# Editing a minibinder against an Acetomicrobium BMC domain protein

The target was a BMC domain-containing protein from Acetomicrobium, possibly a single domain of it.

Target sequence: MALQWELIIAPSVSCKRIIKNRIRRGISSKEDQELLDSVKWGAVLILQGMVAQTIAAVDIATDIASVEAFEVMGNCPQHMPAVAIVGAVAEVERALEALKGGGKLQ

Starting minibinder, 89 residues: SNSPKELKHAIMSPIQKPILEGMVALAEAMTKKAREEGSLELVAATRALVEAIADFMVENEEYLEPSLRQEAKQRLYKILEKLNEVKAQ

Modelled complex:
């Protein structure tokens, strides 16, 4: 089952605030909070779909590119988690292309 | 009378607009050339410019009209699509 995805270049302050607030709901360590605060928000790749496919996509993205991945917390009535792949535009684009090439995205 | 933020915006917005427009136009020209030549080196250079444009937009969001930012983003998304279509000669 292929993942839904959205690429956001130069996310606005409001866009970043919404995403970060949802990510913070799932953060329990100081280390992860510091990572969220320090990562470059040049672009954000939002992925959503089945748990197994989403986790596998995160593994691919973080292996191929210098990006960070965060779970985007929210209601999950159909068990369709969302993740944010965050970093410099070039790195997020590189992750996106690898996922497309692997047949992971719709 | 204008607040200090409104005055700074009035001063800065005319400066930042042509900078953004110029950088995006340059990236578009570089994209066209990369596609015509099948140059992966020029693709890489253009991706670096797209990153710089995105950083500029993030750093200067308050000085850029929302419609200008949205138009620039749409142009950048199209640039990335076109760059991804380039294959080595």
């Amino acid at each position: 089952m292929a993942l839904q995805w959205e690429l956001i270049i130069a996310p606005s302050v409001s866009c970043k605030r919404i995403i970060k607030n949802r990510i913070r709901r799932g953060i329990s360590s100081k280390e992860d909070q510091e990572l969220l605060d320090s990562v470059k928000w040049g672009a954000v790749l939002i992925l959503q779909g089945m748990v197994a496919q989403t986790i596998a996509a995160v593994d691919i993205a973080t292996d191929i590119a210098s990006v960070e991945a965060f779970e985007v917390m929210g209601n999950c009535p159909q068990h369709m988690p969302a993740v944010a792949i965050v970093g410099a535009v070039a790195e997020v684009e590189r992750a996106l292309e690898a996922l497309k090439g692997g047949g992971k995205l719709q | 009378s204008n607040s200090p933020k409104e005055l700074k915006h009035a001063i800065m917005s005319p400066i930042q607009k042509p900078i953004l427009e110029g950088m995006v136009a340059l990236a578009e020209a570089m994209t066209k050339k990369a596609r015509e030549e099948g140059s992966l080196e020029l693709v890489a250079a253009t991706r670096a410019l797209v990153e710089a444009i995105a950083d500029f937009m993030v750093e200067n969001e308050e000085y850029l009209e929302p419609s200008l930012r949205q138009e620039a983003k749409q142009r950048l998304y199209k640039i990335l699509e076109k760059l991804n279509e380039v294959k080595a000669q």

The site on the target included a hydrophobic strand carrying L7 and I9, the stretch from A10 to V13, a loop bearing K40, and a helix presenting V89, A90, E93 and E97. The binder faced it with helices 2 and 3. All structures and outcomes here were computed, and none was measured. Each round edited the incumbent, the best design up to that point.

## Round 1: R47→T + Y77→W

Binder R47, on helix 2, formed a salt bridge with target E93. Binder Y77, on helix 3, lay against target L7 and I9 and hydrogen-bonded to their backbone. The pair of edits was predicted to be tolerated, and the incumbent stayed. T47 only grazed target A90, while W77 covered target W5, L7 and I9 without the hydrogen bonds. New contacts from binder E51 to target A88 and the V89 backbone may have helped offset the losses.

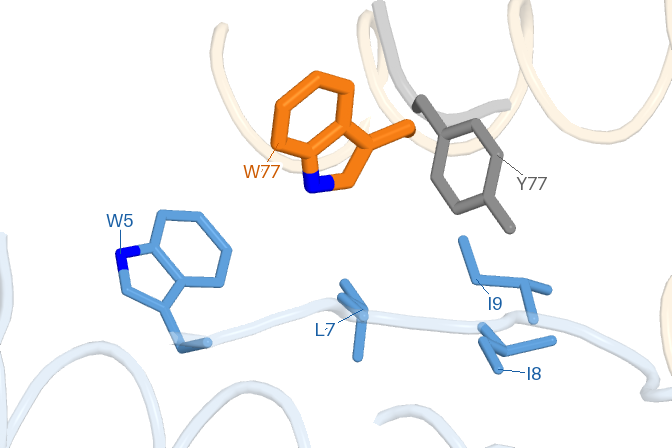
Y77→W beside target W5, L7 and I9, with the old side chain gray, the new one orange and target residues blue. Only one of the repeated predictions is pictured each time, with dashes for its possible hydrogen bonds; the description keeps to bonds found in a majority of the models.

## Round 2: P14→I + Y77→L

Binder P14, on helix 1, had no lasting target contact, and Y77 rested on the target strand. Predicted binding was essentially unchanged, and neither edit was kept. I14 found no partner, and the binder's R47 salt bridge disappeared. L77 still touched target L7 and I9, suggesting that tyrosine's hydrogen bonds were dispensable.

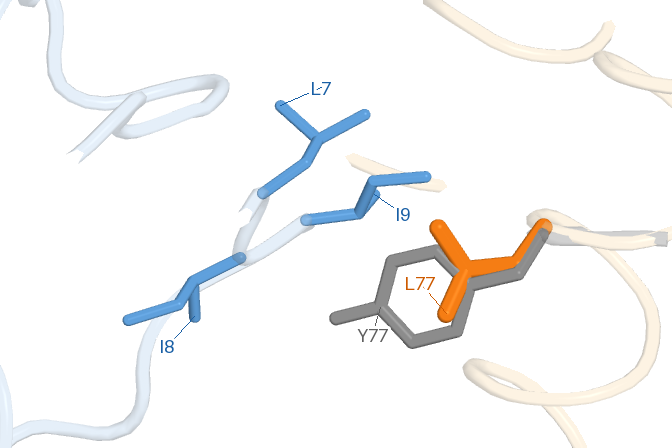
Y77→L with target L7, I8 and I9.

## Round 3: V58→F + Y77→M

Binder V58, on helix 2, sat against target A10, just beyond the strand that Y77 touched. Predicted binding was far weaker, and the edits were dropped. The binder could not be placed reliably. Since position 77 had accepted other hydrophobic residues, crowding by F58 seemed the likelier cause.

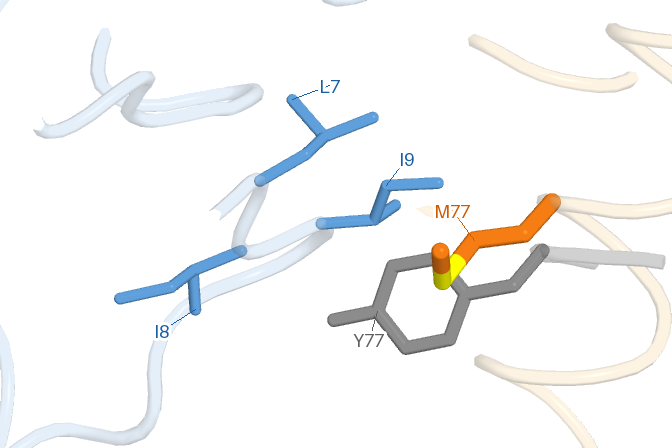
Y77→M near target L7, I8 and I9.

## Round 4: R47→E + E61→D

Binder R47 paired with target E93, while E61, on helix 2, touched target S12 and V13 and hydrogen-bonded to the V13 backbone. These edits were predicted to be tolerated but were not adopted. E47 leaned on target A90, and the shorter D61 kept its neighbours without the hydrogen bond. Binder E51 again gained contacts, possibly compensating.

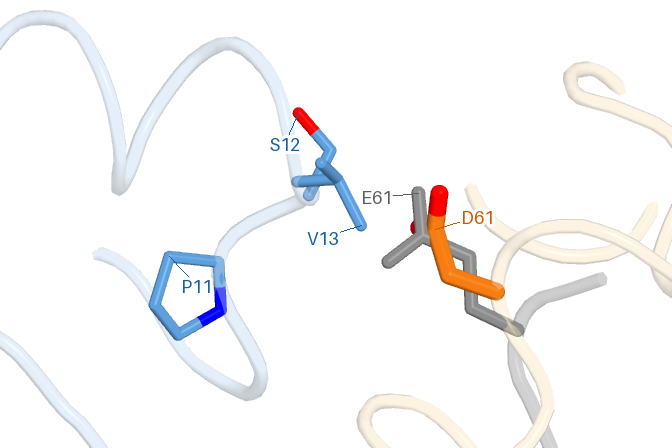
E61→D beside target P11, S12 and V13.

## Round 5: Y77→R + N84→R

On binder helix 3, Y77 contacted target L7 and I9, and N84 hydrogen-bonded to target E93 and E97. Predicted binding was stronger, making this variant the incumbent. R77 lay against target I9, and R84 reached target E93, E97 and K100, forming a salt bridge with E93. Binder R47 added a bridge to target E97. Charge pairing with the acidic helix was one possible reason, but neither edit was tested alone.

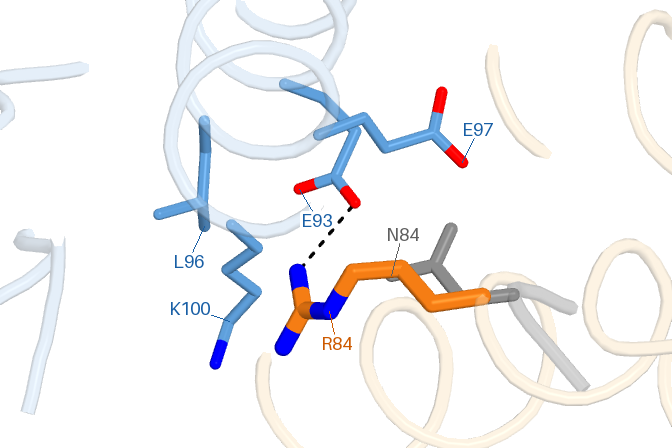
N84→R with target E93, E97 and K100.

## Round 6: K73→W + R77→Y

Binder K73, on helix 3, touched target A10 and hydrogen-bonded to its backbone, and R77 touched target I9. The pair was predicted to be severely damaging and was discarded. No dependable arrangement of the complex emerged. Tyrosine had served at 77 in the start, so suspicion fell on W73, whose rigid ring could hardly mimic a slender lysine.

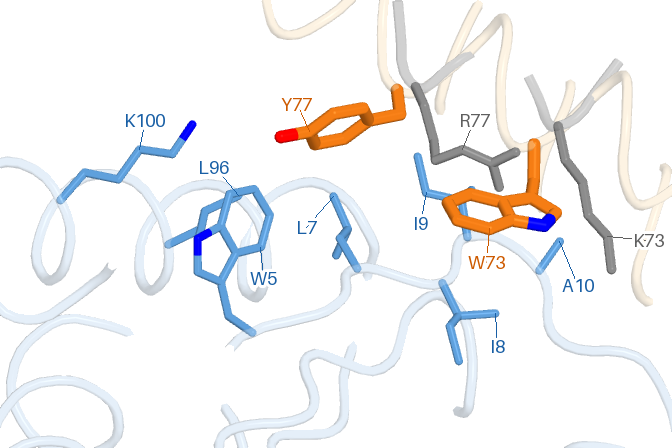
K73→W + R77→Y with target residues including L7, I9 and A10.

## Round 7: E51→N + R84→Q

Binder E51, on helix 2, formed a salt bridge with target K40, touched A88 and V89, and hydrogen-bonded to the A90 backbone. Binder R84 bridged to target E93. Predicted binding stayed about level, so the incumbent remained. N51 hydrogen-bonded to the backbone of target V89 and A90, and Q84 rested on target E97. Those bonds, with a new contact from binder V50 to target V89, may have balanced the lost salt bridges.

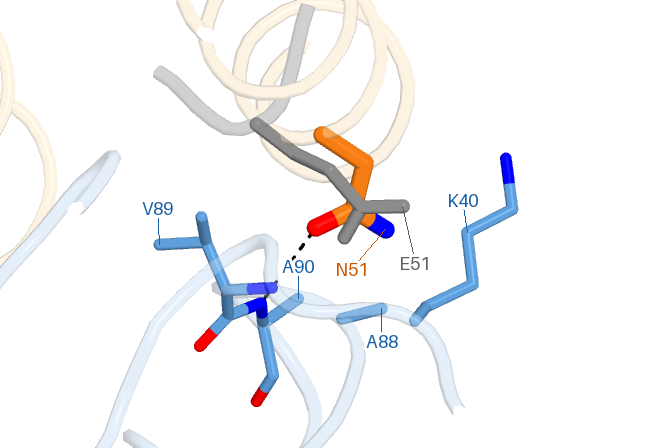
E51→N among target K40, A88, V89 and A90.

## Round 8: K73→Y + R77→E

Binder K73 held the backbone of target A10, and R77 lay on target I9. With both replaced, predicted binding was much weaker, and the variant was set aside. Its placement was too uncertain to read contacts from. Another aromatic at 73 pointed to a need for the lysine, although the charge reversal at 77 could also have contributed.

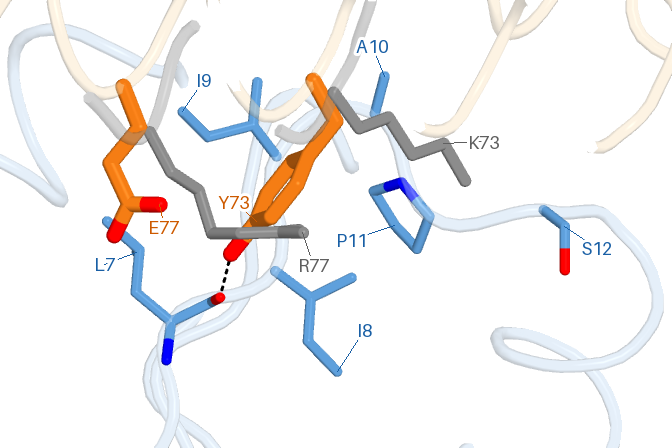
K73→Y + R77→E along target L7 to S12.

## Round 9: E51→F + E61→K

Binder E51 engaged target K40 and A88 to A90, while binder E61 engaged target S12 and V13. The edits were predicted to be highly damaging and were rejected. The model settled on no reliable binding mode. Phenylalanine's side chain cannot hydrogen-bond, and lysine's cannot accept a bond from a backbone amide, so both polar anchors were plausibly lost.

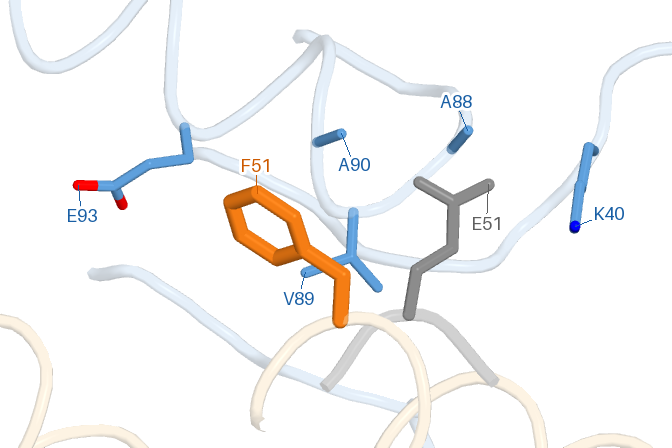
E51→F near target K40, V89 and A90.

## Round 10: L76→V + R84→N

Binder L76, on helix 3, touched target I9, and R84 contacted target E93, E97 and K100. Predicted binding was about the same, leaving the incumbent in place. V76 still reached target I9, and N84 hydrogen-bonded to target E93. The R84 salt bridge therefore looked unnecessary, hinting that R77 had mattered more in round 5.

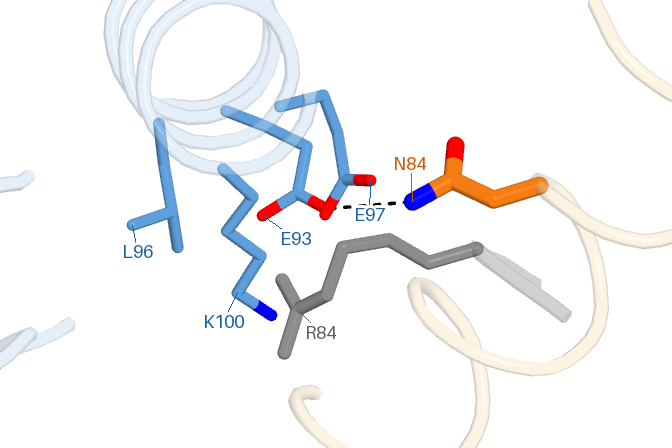
R84→N beside target E93, E97 and K100.

## Round 11: R47→F + E51→N

Binder R47 formed salt bridges with target E93 and E97. Binder E51 paired with target K40 and contacted A88 to A90. The combination was predicted to be advantageous, and both edits were carried forward. F47 lay against target A90 and E93, and N51 hydrogen-bonded to the backbone of target V89 and A90. Binder V50, A54 and D55 settled against target V89, G42 and K40, respectively. A closer fit of helix 2 may have outweighed the lost charge pairs. N51 had brought no gain alongside Q84, so F47 or the combination may have been responsible.

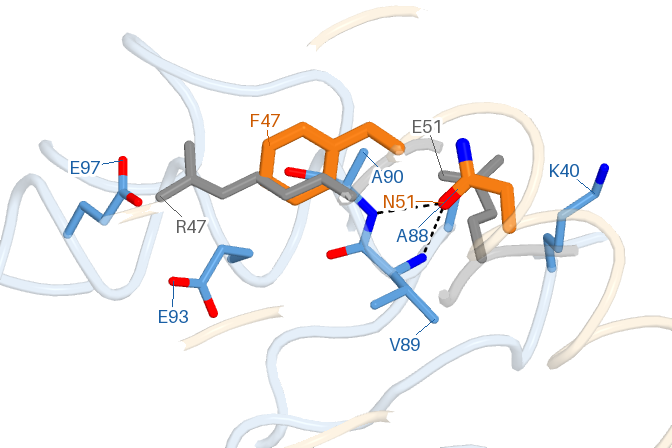
R47→F + E51→N with target K40, V89, A90 and E93.

## Round 12: M30→L + R84→D

Binder M30, on helix 1, made no persistent target contact. Binder R84 bridged to target E93 but also sat near the positive target K100. Predicted binding was stronger, and the variant became the incumbent. L30 stayed off the interface, while D84 lay against the similarly charged target E93 and E97. Binder K73 gained contact with target I9, and binder L80 with target E93. Binder K87 lost a salt bridge to target E97 and sat near target R94. With so much apparent repulsion, the contacts did not explain the gain.

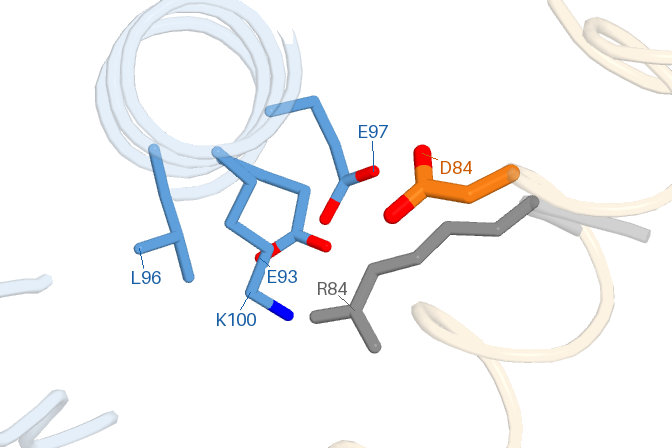
R84→D near target E93, E97 and K100.

## Round 13: D55→Q + V58→F

On binder helix 2, D55 formed a salt bridge with target K40, and V58 touched target A10. Predicted binding became far weaker, and neither edit was retained. Q55 had no stable partner, and F58 met target K16 instead of A10. The lost charge pair and a ring too large for valine's place were both plausible causes, the latter echoing round 3.

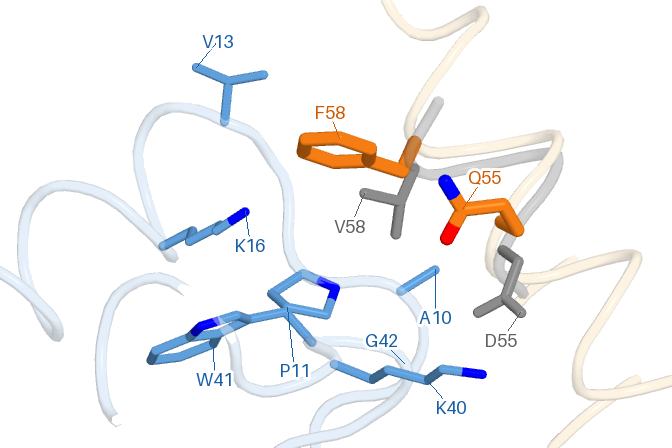
D55→Q + V58→F with target A10, K16 and K40.

## Round 14: N51→F + E61→T

Binder N51 hydrogen-bonded to the target backbone at V89 and A90, as E61 did at target V13. Replacing them was predicted to be very damaging, and the incumbent stood. No trustworthy complex was obtained. As in round 9, F51 could not supply the hydrogen bonds, and threonine may have been too short to stand in at 61.

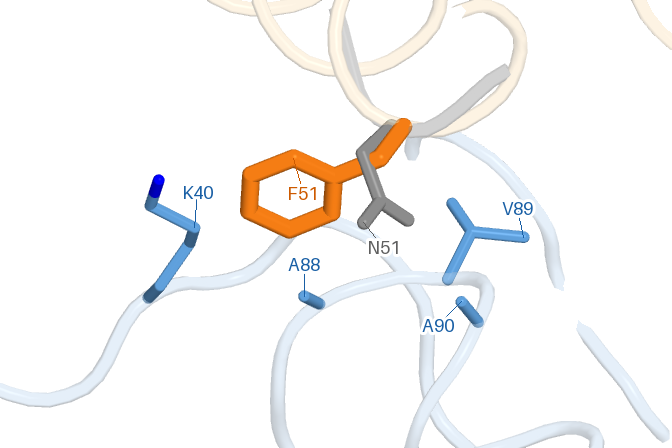
N51→F, overlaid on the earlier design's pose, with target K40, V89 and A90.

## Round 15: F47→I + E61→H

Binder F47 rested on target A90, and E61 on target S12 and V13. Much weaker binding was predicted, so the edits were dropped. The binder's position was left unresolved. Position 47 had earlier accepted the branched threonine, making loss of the acid at 61 the more likely problem.

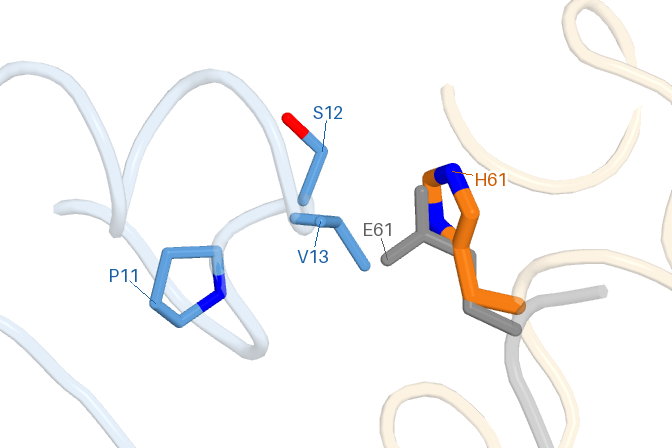
E61→H beside target P11, S12 and V13.

## Round 16: F47→N + V58→Y

Binder F47 and V58 each touched a target alanine, A90 and A10 respectively. The pair was predicted to be severely damaging and was not kept. There was no reliable pose to inspect. The result fitted an intolerance of aromatic bulk at 58, though removing the ring at 47 may have added to it.

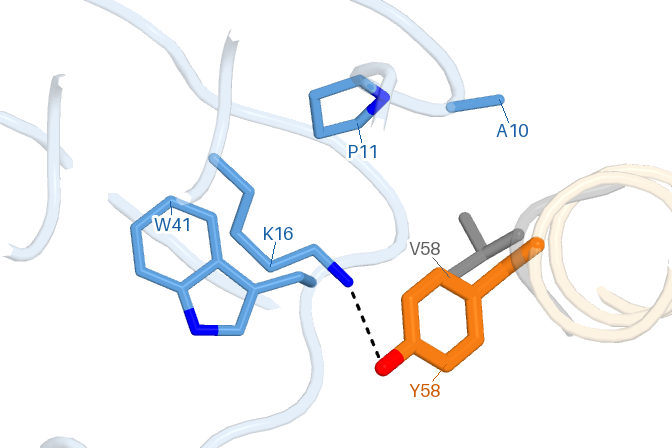
V58→Y among target A10, P11, K16 and W41.

## Round 17: F47→R + K87→E

Binder F47 touched target A90, and K87, on helix 3, lay near target R94. Predicted binding was far weaker, and the incumbent was retained. R47 still reached target A90 but brought its positive charge close to R94, while E87 made no consistent contact. Repulsion may have contributed, but earlier incumbents had carried R47, so the contacts explained the drop only in part.

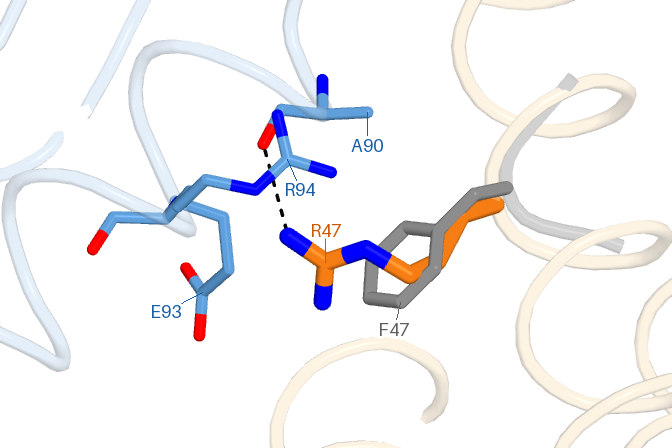
F47→R with target A90, E93 and R94.

## Round 18: F47→M + A54→I

On binder helix 2, F47 lay on target A90 and A54 on target G42. These edits were predicted to be strongly damaging and were rejected. M47 kept the A90 contact. I54 touched target A10, G42 and V89, but binder V50 lost its hold on V89. The larger residue at 54 may have wedged the helix away, although a cost from M47 could not be excluded.

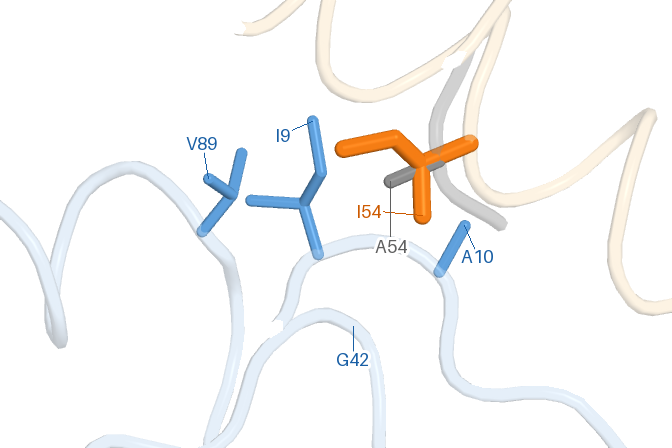
A54→I among target I9, A10, G42 and V89.

## The final design

The best design was the round 12 variant, which differed from the start by M30→L + R47→F + E51→N + Y77→R + N84→D. Its predicted binding was far stronger than the start's, and its interface was modelled with confidence.

Final sequence: SNSPKELKHAIMSPIQKPILEGMVALAEALTKKAREEGSLELVAATFALVNAIADFMVENEEYLEPSLRQEAKQRLRKILEKLDEVKAQ

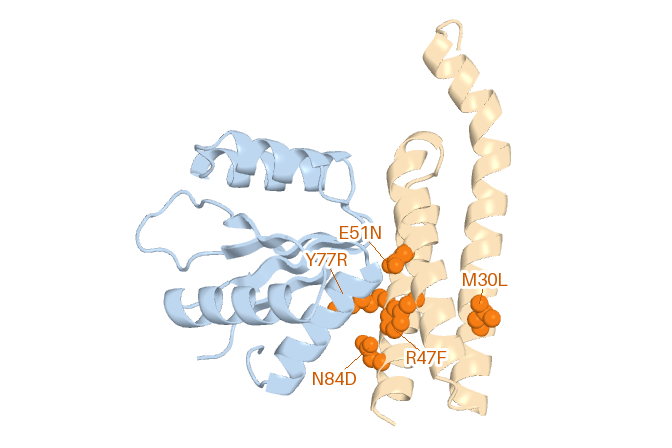
The whole final complex, with the target pale blue, the binder pale orange and side chains that differ from the start as orange spheres.

## What this target wants from a binder

Because edits came in pairs, preferences at single positions remained inferences. On binder helix 2, the predictions favored close nonpolar contact, with F47 on target A90, V50 on target V89, a small A54 against target G42, and M57 and a compact V58 on target A10. They also favored polar anchors around that patch: N51 bonding to the backbone of target V89 and A90, D55 pairing with target K40, and an acid at 61 beside target S12 and V13.

On binder helix 3, the predictions favored K73 at the backbone of target A10, an aliphatic residue at 76 on target I9, and L80 against target V89 and E93. Position 77 accepted several side chains able to lie along target L7 and I9, with the final arginine also bonding to the L7 backbone. Position 84 accepted varied polar residues and needed no salt bridge.

The changes to avoid, each seen in variants with far weaker predicted binding, were aromatics at binder positions 51, 58 or 73, extra bulk at 54, and loss of the acid at 55 or 61. Once F47 was in place, every pair that replaced it was also predicted to be very damaging, including the one with K87→E.